The target was the 5'-deoxynucleotidase from Archaeoglobus.

Target sequence: MCIIKPMDDVVKFIHEVGSLKLTPRSGWLKLGIRLPESVAEHSFRAAIIAFILALKSGESVEKACKAATAALFHDLHEARTMDLHKIARRYVSCDEEGAREEQLSWMESKPDFSDVEVYVSDADKLELAFQGVEYSQQVSYAIRFAENVELKTDAAKEIYRVLMERKNPVWWR

Starting minibinder sequence: GKLSDEERLDYLRSVKEIFKRYAQVNPYVPLETIRKIAELYAYDALAFLDTGELLEELDEEEFEQFQRENQALFDEIFGQ

All structures were computer models, and effects on binding were predicted from them, not measured.

## Variant 1

Glu57Met replaced a binder loop residue that grazed target Tyr141. Predicted affinity was essentially unchanged, and the starting design was kept. Methionine found no stable partner, so little seems to have been lost or gained.

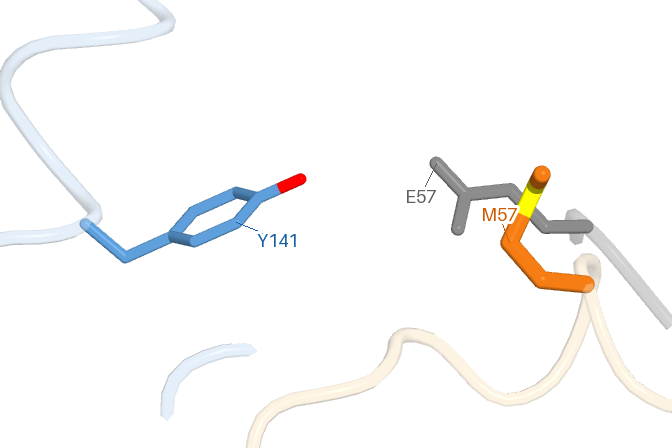
Glu57Met near target Tyr141, with the old side chain gray, the new one orange and target residues blue. Here and below, any dashes link polar atoms that lie close in one sampled model; some don't hold up in repeat predictions, and the text doesn't count them.

## Variant 2

Asp44Gln altered a helix 2 residue that lay against target Lys30 and hydrogen-bonded to target His85. The variant was a better predicted binder and became the best design so far. Glutamine kept both contacts, so the benefit may have arisen elsewhere: binder Thr33 now met target Val92, and binder Glu60 hydrogen-bonded to target Tyr91.

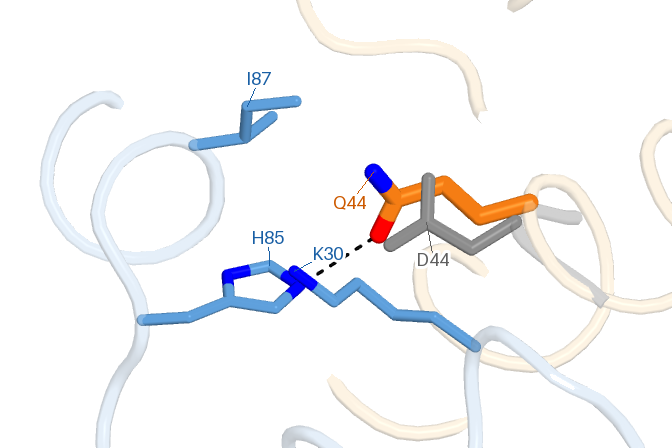
Asp44Gln with target Lys30, His85 and Ile87.

## Variant 3

In Phe48Ile+Leu54Arg+Glu56Leu, the helix 2 phenylalanine had covered target Leu31, Val139 and Tyr141. In the following loop, the leucine had touched target Lys30 and Tyr141, and the glutamate had grazed target Ile87. Predicted affinity decreased sharply, and the set was discarded. Binder Leu56 reached target Tyr141, but Ile48 and Arg54 lost their predecessors' packing. Uncovering the hydrophobic patch was a plausible cause.

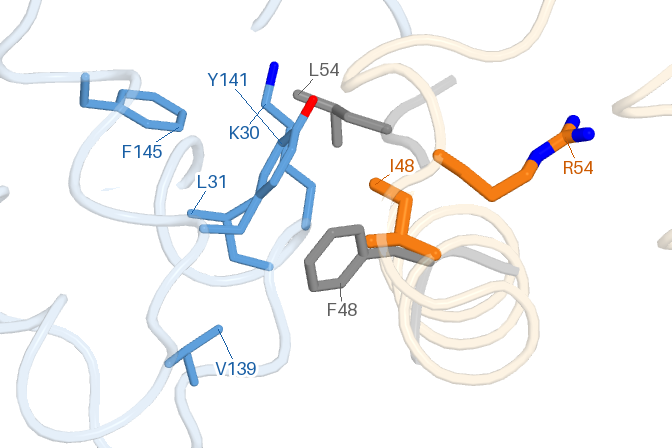
Phe48Ile+Leu54Arg with target Lys30, Leu31, Val139 and Tyr141.

## Variant 4

Tyr28Gln+Gln44Asp removed a loop ring resting on target Arg80 and reverted the residue contacting target Lys30 and His85. This poorer predicted binder was dropped. Both new side chains only brushed those partners, and either loosening could have contributed.

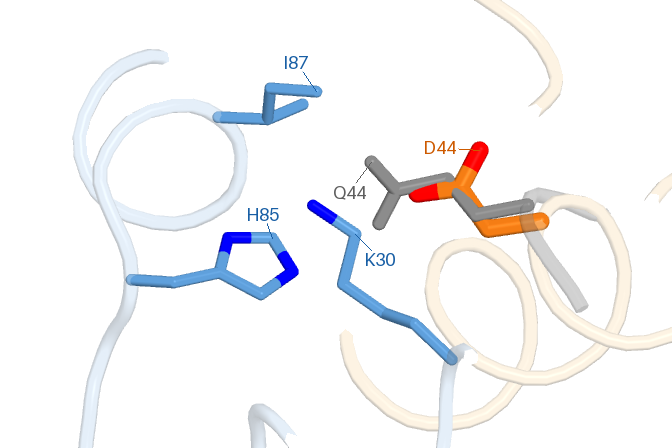
Gln44Asp with target Lys30, His85 and Ile87.

## Variant 5

Tyr11Lys+Phe48Trp changed a helix 1 tyrosine that touched target Gly32, Arg34 and the Leu29 backbone, along with the phenylalanine on the hydrophobic patch. A large predicted loss ruled the pair out. The binder could not be placed reliably, so no contacts were available to explain it.

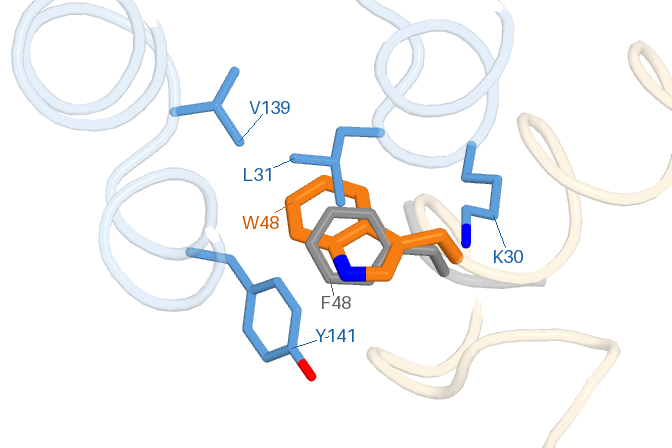
Phe48Trp with target Lys30, Leu31, Val139 and Tyr141.

## Variant 6

Thr33Leu enlarged a helix 2 residue lying against target Val92. It was expected to reduce affinity and was not kept. Leucine preserved that contact, while binder Glu60 lost its hydrogen bond to target Tyr91; the local packing offered no explanation.

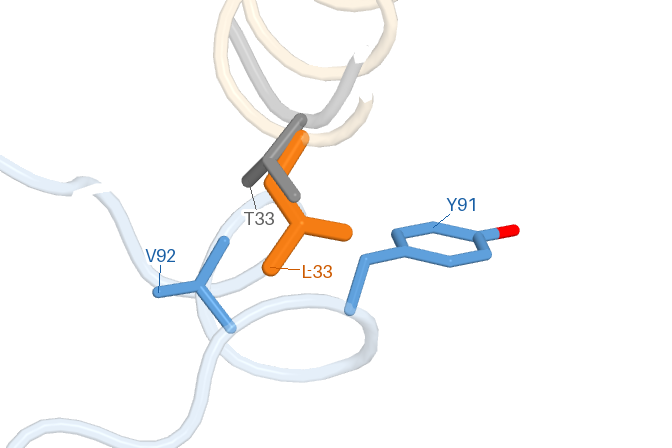
Thr33Leu with target Tyr91 and Val92.

## Variant 7

In Tyr22Phe+Tyr28Glu+Gln44Asn, helix 1 Tyr22 had touched target Thr23 and Met82, hydrogen-bonding to the latter's backbone. The other two residues had contacted target Arg80, Lys30 and His85. Predicted affinity decreased, leaving the best design so far unchanged. Phenylalanine kept the packing but lacked the bonding hydroxyl, and Glu28 and Asn44 made only marginal contact. These effects could not be separated.

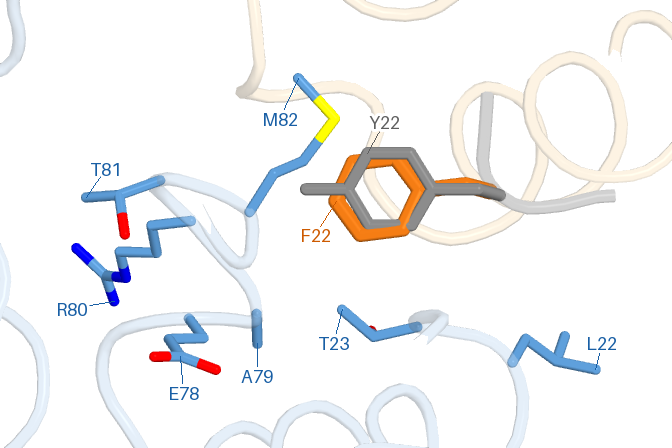
Tyr22Phe with target Thr23, Ala79 and Met82.

## Variant 8

Arg21Phe replaced a helix 1 residue that skimmed target Leu22. The variant was expected to be a weaker binder and was set aside. The ring found no lasting partner, probably leaving it exposed, and binder Ile18 lost contact with target Pro36.

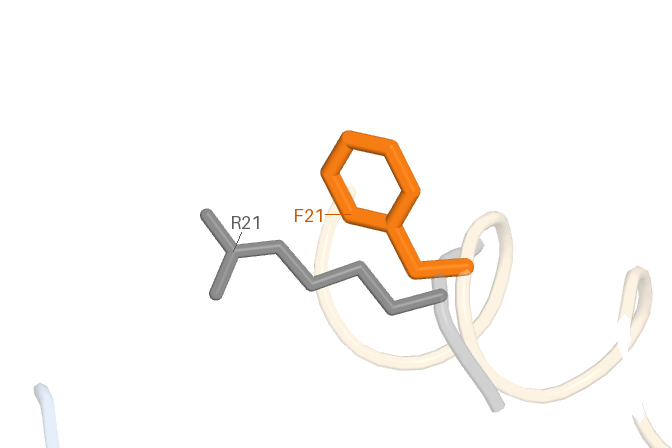
Arg21Phe, with no target residue near enough to draw.

## Variant 9

Tyr22Ala+Leu40Ala shortened the tyrosine on target Thr23 and Met82 and a helix 2 leucine on target Ile87 and Ala88. Predicted affinity increased, and both replacements were carried forward. Ala22 made only glancing contacts, while Ala40 met target Tyr91. Binder Tyr11 and Asn26 gained hydrogen bonds to the target backbone at Ile33 and Arg80, respectively, suggesting that less bulk let the binder settle differently.

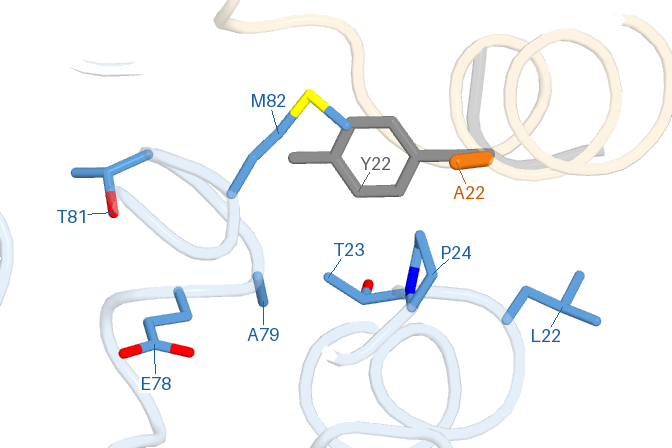
Tyr22Ala with target Leu22, Thr23, Pro24 and Met82.

## Variant 10

Leu54Arg+Glu57Arg changed two loop residues that engaged target Tyr141, through packing and a hydrogen bond respectively. The result was a predicted loss, and neither was retained. Neither arginine held a contact, perhaps because positive charge was unwelcome near target Lys30 and Arg144.

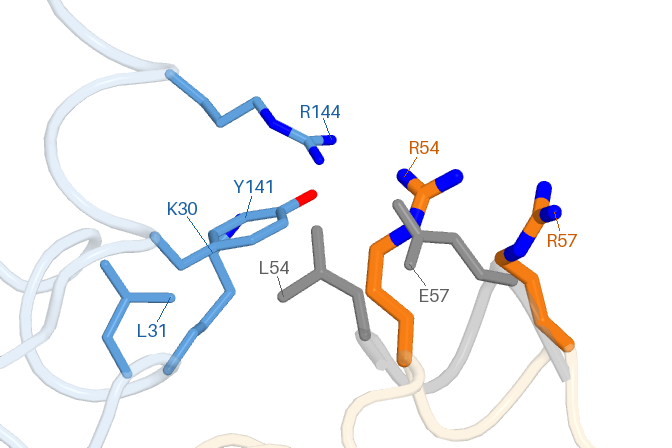
Leu54Arg+Glu57Arg with target Lys30, Tyr141 and Arg144.

## Variant 11

In Tyr11Gln+Gln44Asn, the tyrosine had lain along target Gly32 to Arg34 and hydrogen-bonded to the target backbone at Leu29 and Ile33. The glutamine had touched target Lys30 and Ile87. The pair was expected to enhance affinity and was adopted. Gln11 stayed against target Gly32 and hydrogen-bonded to target Arg34, a natural partner for an amide, while Asn44 kept target Ile87. New packing of binder Tyr41 against target Leu29 and Lys30 may also have helped.

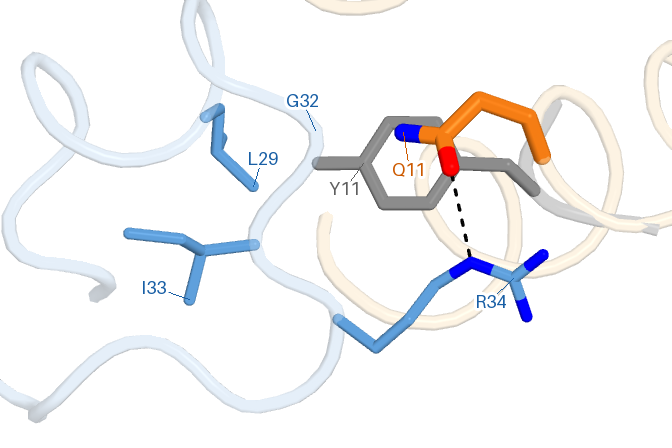
Tyr11Gln with target Leu29, Gly32, Ile33 and Arg34.

## Variant 12

Phe19Tyr+Arg21Ala+Leu58Val altered a helix 1 ring on target Pro24, Leu29 and Met82, an arginine grazing target Leu22, and a loop leucine on target Arg90. The variant was a poorer predicted binder and went no further. All three positions kept their partners, although binder Val29 lost target Thr81, so the contacts explained little.

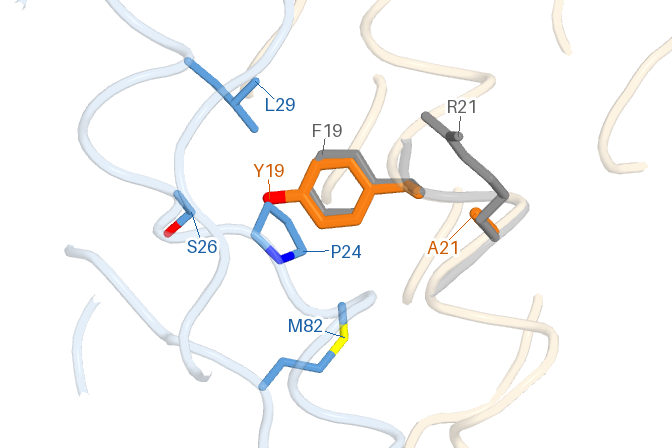
Phe19Tyr+Arg21Ala with target Pro24, Leu29 and Met82.

## Variant 13

Phe19Tyr+Thr33Asn+Phe48Val changed the same helix 1 ring, a threonine now against target Tyr91, and the ring on target Leu31, Val139 and Tyr141. Predicted affinity decreased greatly, and the set was rejected. Tyr19 kept its contacts and Asn33 shifted to target Val92, but Val48 reached only target Leu31. As in variant 3, a smaller side chain probably covered too little of the patch, though its effect was not isolated.

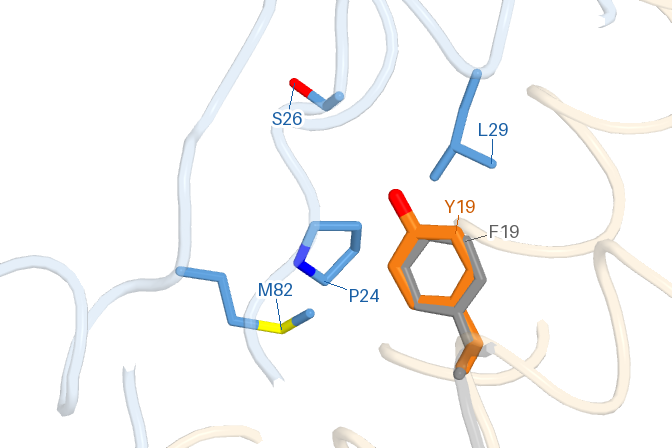
Phe19Tyr with target Pro24, Ser26, Leu29 and Met82.

## Variant 14

Tyr41Asn replaced a helix 2 tyrosine that hydrogen-bonded to target Ser26 and nestled among target Leu29, Lys30 and Ile87. On its own it brought a large predicted loss, and tyrosine was kept. Asparagine touched target Leu29 and hydrogen-bonded to target His85, but apparently could not replace the ring's broad packing.

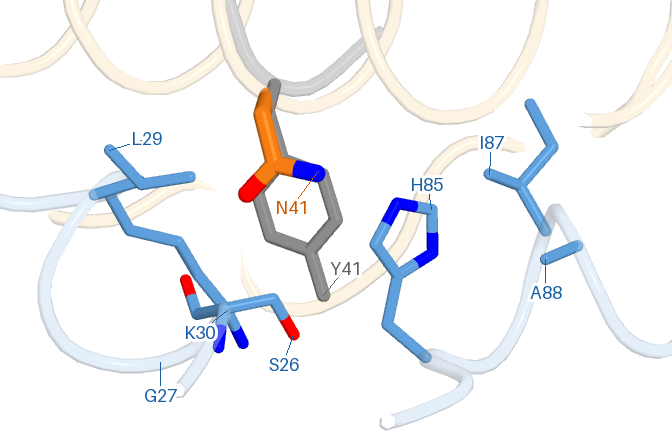
Tyr41Asn with target Ser26, Leu29, Lys30, His85 and Ile87.

## Variant 15

In Val29Ile+Glu32Asp+Asn44Ala, the loop valine had touched target Thr81 and Met82, the helix 2 glutamate had lacked a stable partner, and the asparagine had met target Ile87. Expected to be a stronger binder, this became the best design so far. The larger Ile29 also reached target Val92, Asp32 remained free, and Ala44 lay against target Lys30. Hydrogen bonds formed from binder Tyr41 to target His85 and between the binder's Leu55 backbone and target Lys30. A closer fit seemed likely, but no single replacement could be credited.

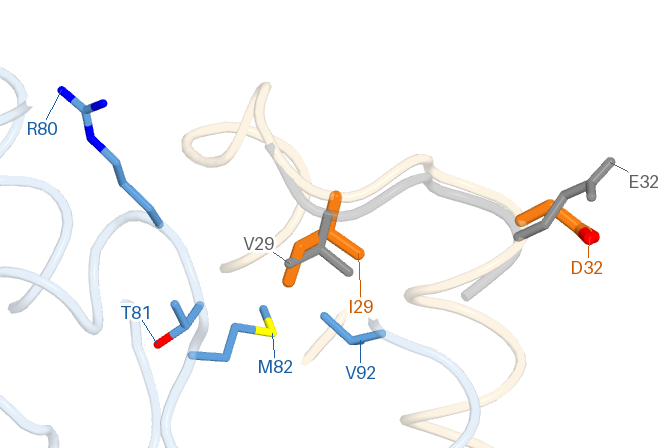
Val29Ile+Glu32Asp with target Thr81, Met82 and Val92.

## Variant 16

Gln11Arg+Ile18Val+Ala22Tyr changed helix 1, where the glutamine had bonded to target Arg34, the isoleucine had spanned target Pro24 and Pro36, and the alanine had made only light contact. This much poorer predicted binder was discarded. Tyr22 regained its hydrogen bond to the target Met82 backbone, but Arg11 put positive charge beside target Arg34 and Val18 lost target Pro36. Repulsion, lost packing and restored bulk may each have contributed.

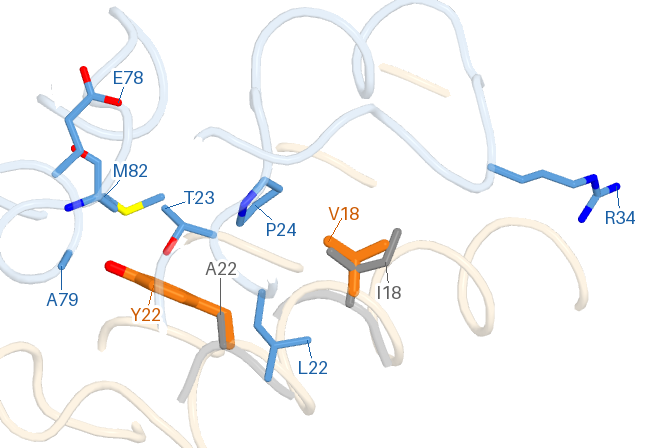
Ile18Val+Ala22Tyr with target Thr23, Pro24, Arg34 and Met82.

## Variant 17

Tyr28Phe+Ile37Gly altered the loop tyrosine that leaned on and hydrogen-bonded to target Arg80, and a helix 2 isoleucine against target Leu84 and Ala88. The pair was expected to reduce affinity substantially and was not adopted. Phe28 kept the packing without the bond, and Gly37 held no contact. Glycine may also have destabilized the helix.

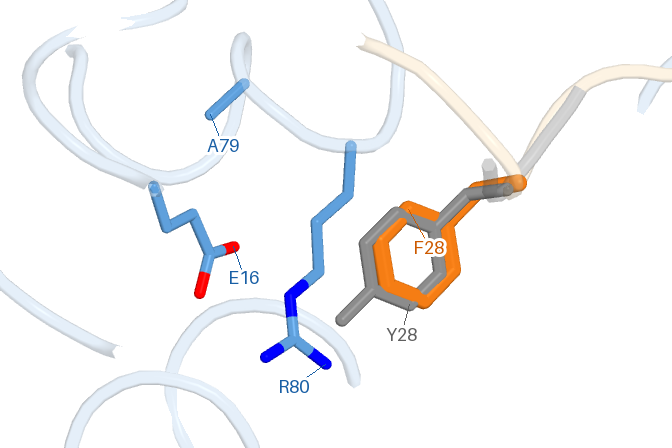
Tyr28Phe with target Glu16, Ala79 and Arg80.

## Final design

Variant 15 was the best overall and a far better predicted binder than the start. Its net replacements were Tyr11Gln+Tyr22Ala+Val29Ile+Glu32Asp+Leu40Ala+Asp44Ala.

Final sequence: GKLSDEERLDQLRSVKEIFKRAAQVNPYIPLDTIRKIAEAYAYAALAFLDTGELLEELDEEEFEQFQRENQALFDEIFGQ

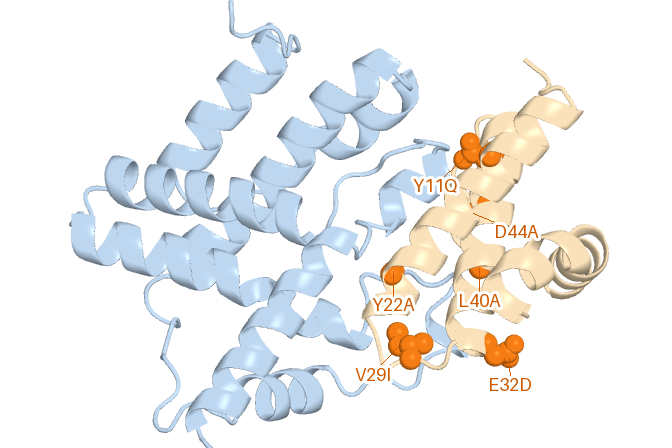
The final complex, with the target pale blue, the binder pale orange and side chains that differ from the start as orange spheres.

## What the predictions favored

The predictions favored two aromatic anchors on binder helix 2: Tyr41 between target Ser26 to Lys30 and His85 to Ala88, and Phe48 across target Leu31, Val139 and Tyr141. The evidence was clearest for Tyr41, which was replaced alone. Nonpolar binder residues supported them, with Ile18 and Phe19 around target Pro24, Ile29 on target Met82 and Val92, Ile37 on target Leu84 and Ala88, and Leu54 on target Tyr141.

Neutral hydrogen-bonding side chains appeared to suit two of the target's arginines, with binder Gln11 at Arg34 and binder Tyr28 at Arg80. Binder positions 22, 40 and 44 needed nothing larger than alanine, although each alanine arrived alongside other replacements.

The predictions argued against shrinking Tyr41, placing leucine at binder position 33 or adding an unpartnered ring at 21. With less certainty, because the replacements came in groups, they also disfavored changing Phe19, Tyr28 or Phe48, putting glycine at 37, and introducing positive charge at 11, 54 or 57.